Mutating a minibinder against antitoxin ParD

The target was antitoxin ParD from Bacteroidales.

Target sequence: MGKKNIEKEVPKYTSRLIVRLTPQLHKEIAEYAALCGLTTSAYARKRLEGKYPKQRLTDKEMEALNSLSDARGDIQKLFGFLKGRPLTERENILRSEIFMKRWRTSAEVIMNRMIEIEKYLTQ

Starting binder: DEEEEEEEDEILREMLLKALKVVPDDMTPEEKEEEVLKVFAEGLKAEKGRKGYPKLRALAFIMAKSLLAILQ

Nothing here was measured: the structures and the effects on binding are all computational predictions.

The first mutant changed the binder by E8R and D9N, and the predicted result was weaker binding. Glu8 and Asp9, on the binder's first helix, had both formed salt bridges with the target's Arg104. Arg8 found no lasting partner, and Asn9 kept only uncharged contact with Arg104 and Met100. Removing acids beside an arginine probably cost attraction, and the starting design remained the incumbent, our best so far.

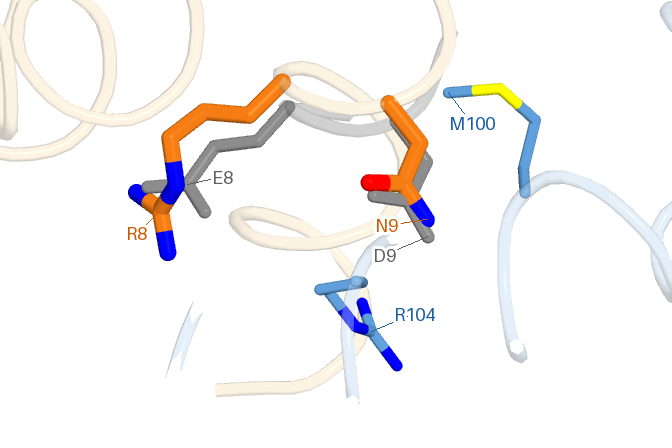
E8R and D9N near target Met100 and Arg104, with old side chains gray, new ones orange and target residues blue. Each close-up shows one of several predicted models, with close polar atoms joined by dashes; the text counts only contacts that most of the models share.

The E8Y, S66W mutant was predicted to bind far worse. Tyr8 could not replace the salt bridge to target Arg104, and tryptophan added much bulk where Ser66, on the binder's third helix, had touched target Phe79. The complex could not be modelled reliably, so the cause stayed uncertain.

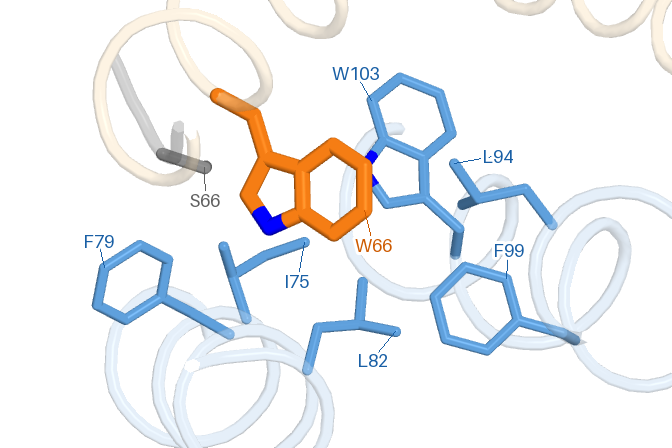
S66W among target Ile75, Phe79, Leu82 and Trp103.

L59A with I70V was computed to be favorable for binding, and this mutant became the incumbent. Both mutations trimmed the third helix. Ala59 gave up target Ala107 but kept Met111, while Val70 added Leu82 to the contacts Ile70 had made with Phe79 and Lys83. The binder shifted, and its Arg13 gained a hydrogen bond to the backbone of target Ser96. Smaller side chains may have let the helix settle better.

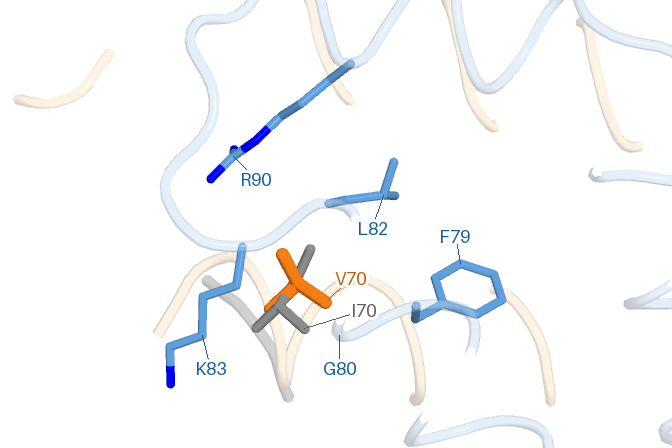
I70V near target Phe79, Leu82 and Lys83, with the old binder overlaid on the new pose.

The L16Y, V70M mutant was dropped, with much weaker predicted binding. Tyr16 still met target Phe79 and Leu94, and Met70 still met Phe79, Leu82 and Lys83. But the binder moved, and its Arg13 lost target Ser96 and Met100. Perhaps the larger residues reached the same partners only by displacing the rest.

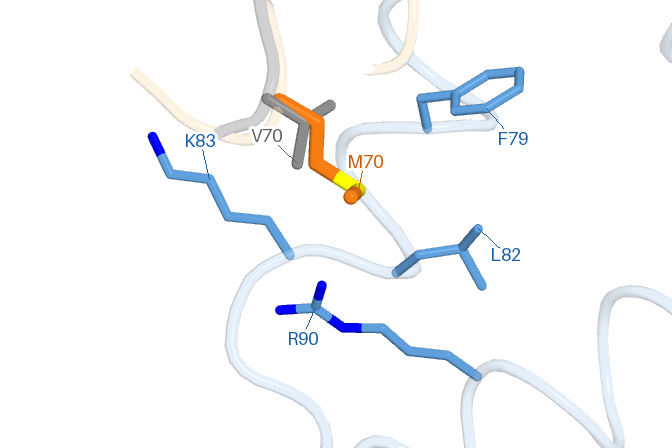
V70M near target Phe79, Leu82 and Lys83, with the old binder overlaid on the new pose.

With M63V and S66V, the binder fell far below the incumbent in predicted binding. Met63 had lain against target Phe79, Met100 and Trp103, and Ser66 against Phe79. No dependable arrangement emerged for the mutant. Valine branches close to the backbone and tends to suit helices poorly, which may have mattered here.

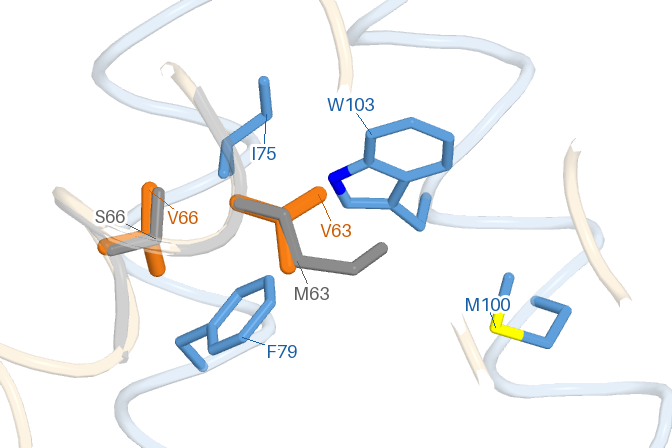
M63V and S66V near target Ile75, Phe79, Met100 and Trp103, with the mutant overlaid on the earlier pose.

Next came K55R, with essentially no net effect on predicted binding. Like the lysine, Arg55 paired with target Glu108 while sitting near the positive Arg104. It traded Met111 for Ile115 and a hydrogen bond to Asn112, but binder Arg13 lost its bond to target Ser96. Gains and losses apparently cancelled, and Lys55 stayed.

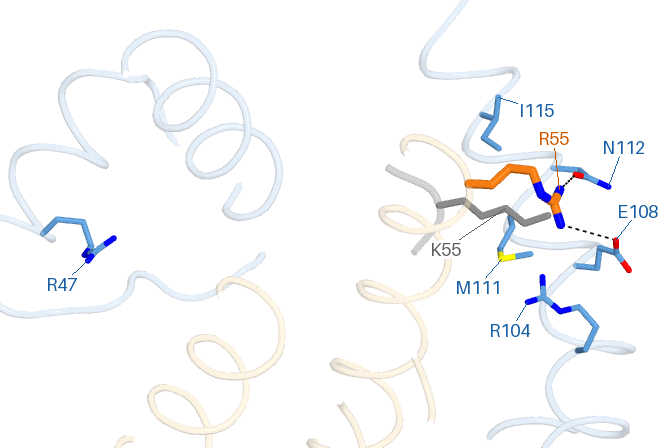
K55R near target Arg104, Glu108, Met111, Asn112 and Ile115.

The Y53F, S66F mutant was predicted to bind better, and took over as incumbent. Binder position 53 made no lasting target contact with either residue. Where Ser66 had touched only target Phe79, however, Phe66 also reached Leu65, Arg72, Ile75 and Gln76. A nonpolar ring filling this space was the likely gain, though it was never tested alone.

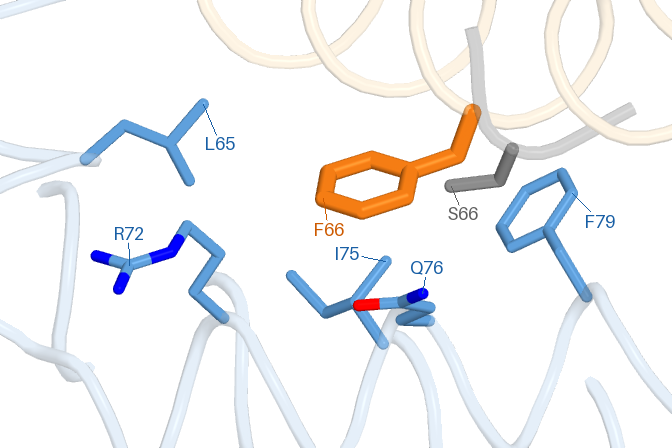
S66F among target Leu65, Arg72, Ile75, Gln76 and Phe79.

A59L with A69G was unfavorable for modelled binding. Ala59 had only grazed target Trp103 and Met111; leucine pressed against both and against Ala107. Gly69 lost the alanine's faint contact with target Lys83. The binder shifted and its first helix lost several contacts, so the leucine may have acted as a wedge, or the glycine may have loosened the third helix.

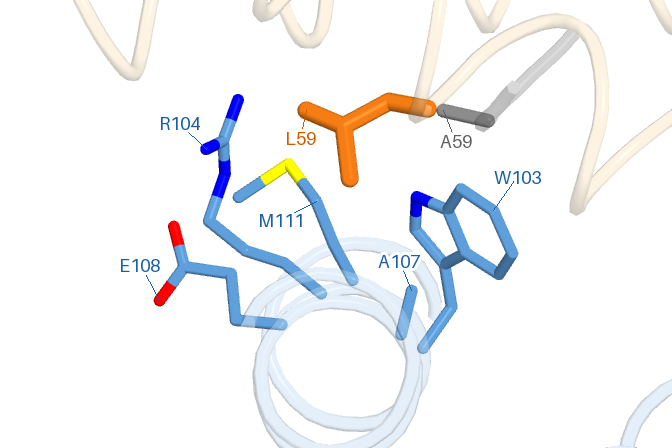
A59L near target Trp103, Ala107 and Met111.

The L20E, F66V mutant was set aside, as it was expected to bind far worse. Leu20 had rested on target Leu87, Arg90 and Leu94, and Phe66 had filled the space beside Ile75 and Phe79. The mutant could not be placed with confidence. Charging one hydrophobic anchor while shrinking another plausibly removed too much support.

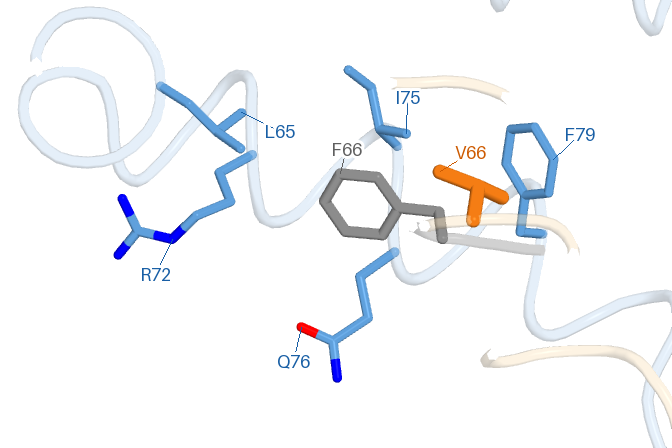
F66V near target Arg72, Ile75 and Phe79, with the mutant overlaid on the earlier pose.

R13G with A59L underperformed the incumbent in the predictions, by a wide margin. Arg13 had hydrogen-bonded to the backbone of target Leu94, Arg95 and Ser96 and formed a salt bridge with Glu97. Glycine merely brushed Leu94 and Met100, while Leu59 again met Trp103, Ala107 and Met111. This fall exceeded that of the previous A59L mutant, suggesting that the arginine's network mattered.

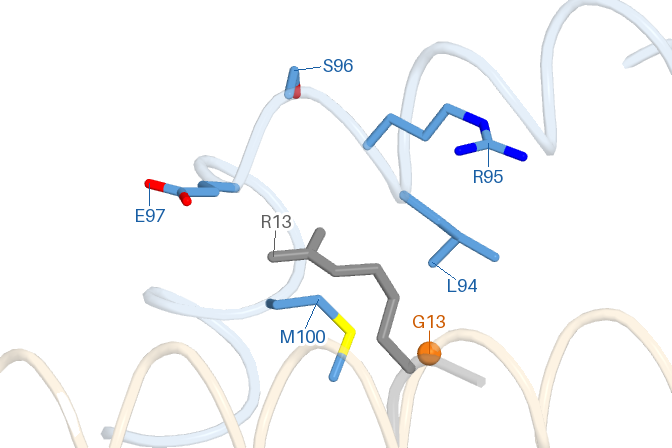
R13G near target Leu94, Arg95, Ser96, Glu97 and Met100.

The binder was then changed by R57W and L67V, and predicted binding was greatly impaired. Arg57 had made a salt bridge with target Glu61 and a hydrogen bond to the backbone of Arg56; tryptophan held on to neither. Val67 kept the leucine's contact with target Phe79, making the lost polar interactions the more visible explanation.

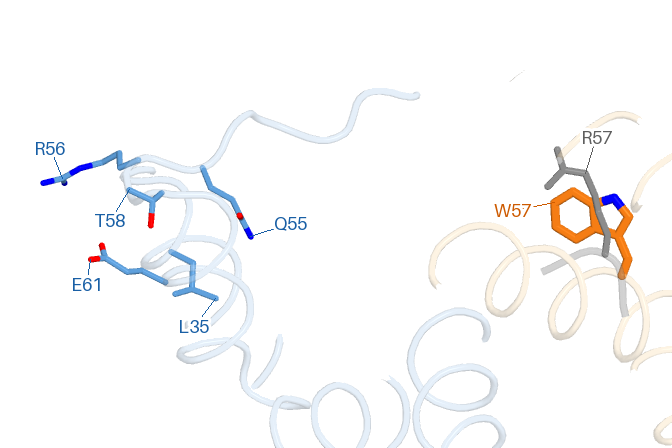
R57W near target Arg56 and Glu61.

The A58N, A69K mutant was also computed to bind much worse. Ala58 had fitted against target Glu61, Met111 and Met114, whereas the larger, polar asparagine kept only Met111. Lys69 exchanged a faint contact with target Lys83 for a place near Arg72, where like charges probably repelled. Either mutation could have hurt.

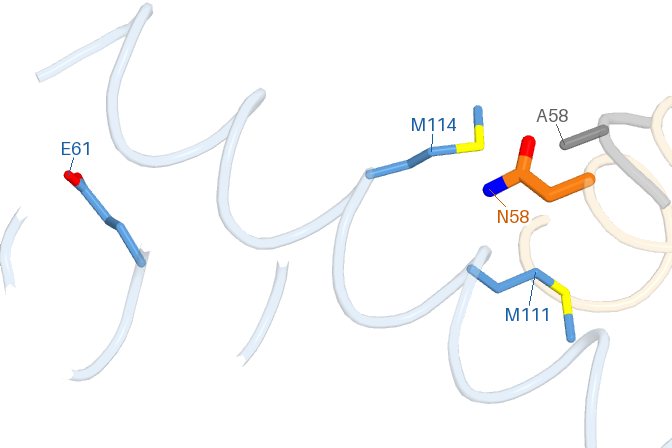
A58N near target Glu61, Met111 and Met114.

E5D was about neutral for predicted binding. Asp5 kept the glutamate's backbone hydrogen bond to target Arg104 and added a salt bridge with it, but remained near the negative Glu108. The new bridge brought no clear benefit, so Glu5 stayed.

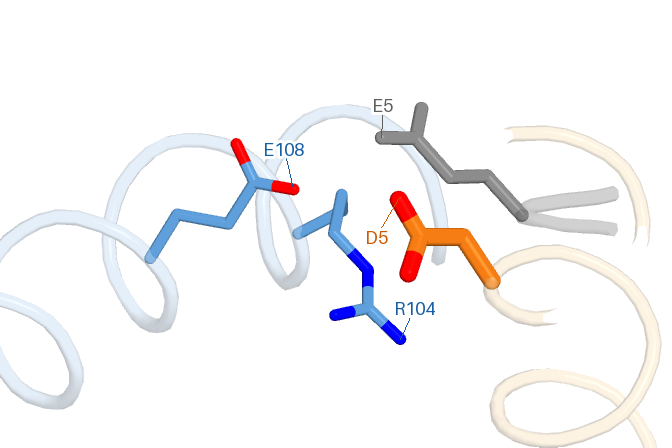
E5D near target Arg104 and Glu108.

The P54A, R57T mutant was discarded, with far weaker modelled binding. Pro54 had lightly touched target Glu61, and Arg57 had paired with it; neither replacement kept a steady target contact. As with tryptophan, an uncharged residue at binder position 57 accompanied a large loss, although again with a companion mutation.

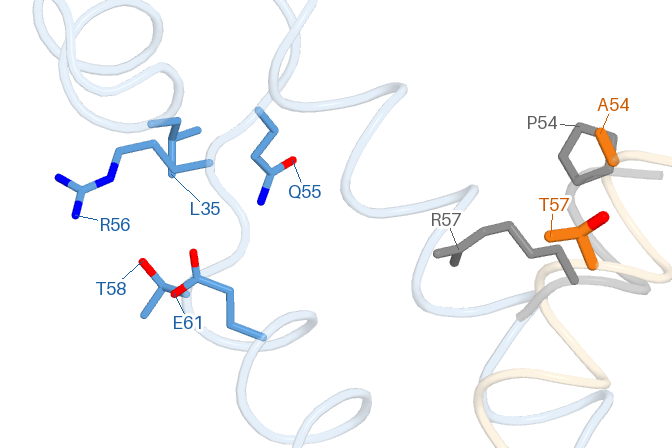
P54A and R57T near target Arg56 and Glu61.

L67I with V70A roughly matched the incumbent's predicted binding and was not adopted. Ile67 met target Phe79 as leucine had, while Ala70 only skimmed the valine's partners, Phe79, Leu82 and Lys83. Binder Lys48 gained a salt bridge with target Glu31, which may have offset the looser fit.

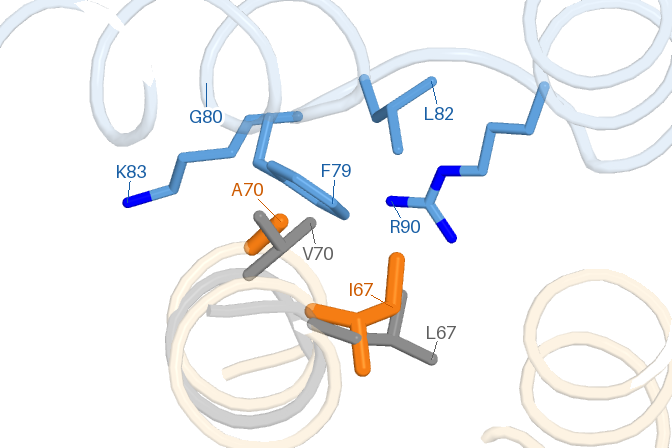
L67I and V70A near target Phe79, Leu82 and Lys83.

Then came L20T and K21I, and predicted binding declined. Thr20 kept target Arg90 but lost Leu87 and Leu94. Ile21 escaped the like charge of target Arg95, yet gave up the lysine's salt bridge with Glu91 and made little contact in return. The first helix seemed to have lost both hydrophobic and ionic grip.

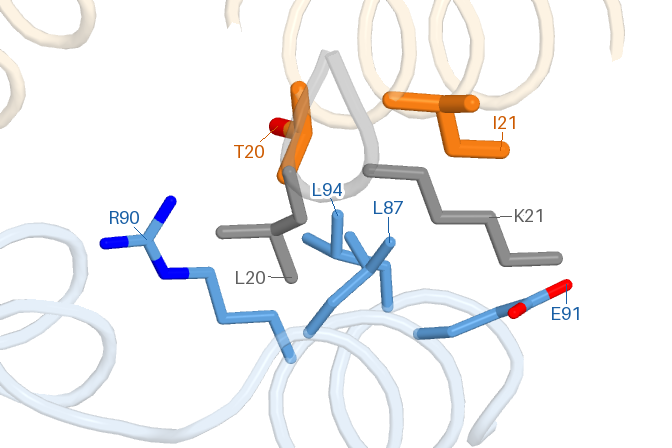
L20T and K21I near target Leu87, Arg90, Glu91 and Leu94.

The A59F, F66Y mutant was predicted to bind worse. Phe59 reached target Trp103, Ala107 and Met111, but its binder neighbors Lys55 and Ala58 lost Met111 and Met114, respectively. Tyr66 gained a hydrogen bond to target Arg72 and lost Leu65. Bulk at position 59 had again accompanied a decline, though the new hydroxyl could also have contributed.

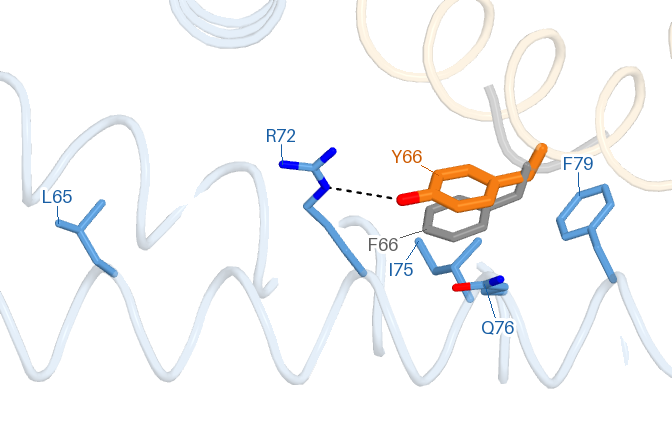
F66Y among target Leu65, Arg72, Ile75, Gln76 and Phe79.

E5D with L12I was unfavorable for computed binding. Asp5 again bridged to target Arg104. Leu12 had lightly touched target Met100 and Trp103, whereas isoleucine leaned on Met100 only. Since E5D alone had been neutral, L12I was the likelier cause, although the contacts did little to explain why.

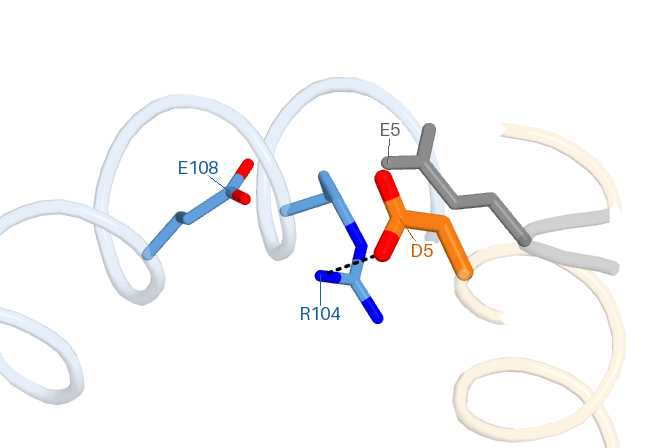
E5D beside target Arg104 and Glu108.

The M63A mutant was kept, with stronger predicted binding. Met63 had touched target Phe79 and Trp103, and alanine retained only Trp103. Yet binder Leu12 now sat firmly against Trp103, and Lys55 against target Glu108. This lone mutation earned the credit, probably by relieving crowding with a small, helix-friendly residue, which the valine tried earlier was not.

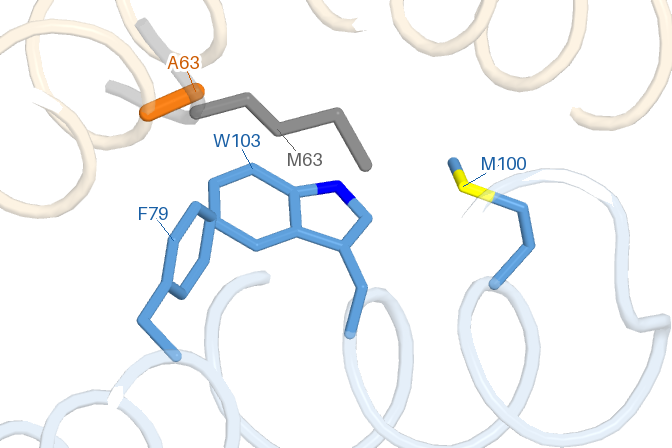
M63A near target Phe79, Met100 and Trp103.

That mutant was the best overall, carrying Y53F, L59A, M63A, S66F and I70V. Its interface was modelled with confidence, and its predicted binding was far better than the starting design's.

Final binder: DEEEEEEEDEILREMLLKALKVVPDDMTPEEKEEEVLKVFAEGLKAEKGRKGFPKLRAAAFIAAKFLLAVLQ

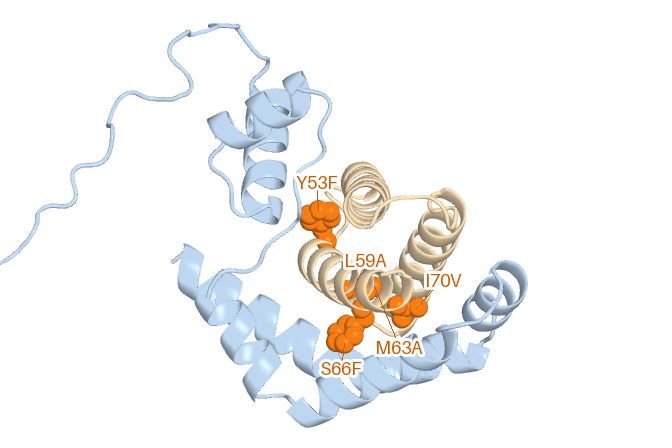
The final complex, with the target pale blue, the binder pale orange and the mutated side chains as orange spheres.

So what did this target want? On the binder's third helix, the predictions favored phenylalanine at 66, against target Arg72, Ile75, Gln76 and Phe79, and alanines at 58, 59 and 63, facing the surface formed by Trp103, Met111 and Met114. They favored modest hydrophobic residues at 67 and 70, beside target Phe79, and arginine at 57, whose acidic target partner was Glu118 in the final model and Glu61 earlier. On the first helix, they favored acids at 5, 8 and 9 around target Arg104, Arg13 bonding to the target backbone from Leu94 to Ser96, and leucines at 12, 16 and 20.

Most mutations came in pairs, so the warnings were inferences. The predictions argued against bulk at binder positions 59 and 63, polar residues at 20 and 58, valine or tryptophan at 66, removing either anchoring arginine, and placing positive charge beside the target's Arg72 or in place of the acids facing its Arg104.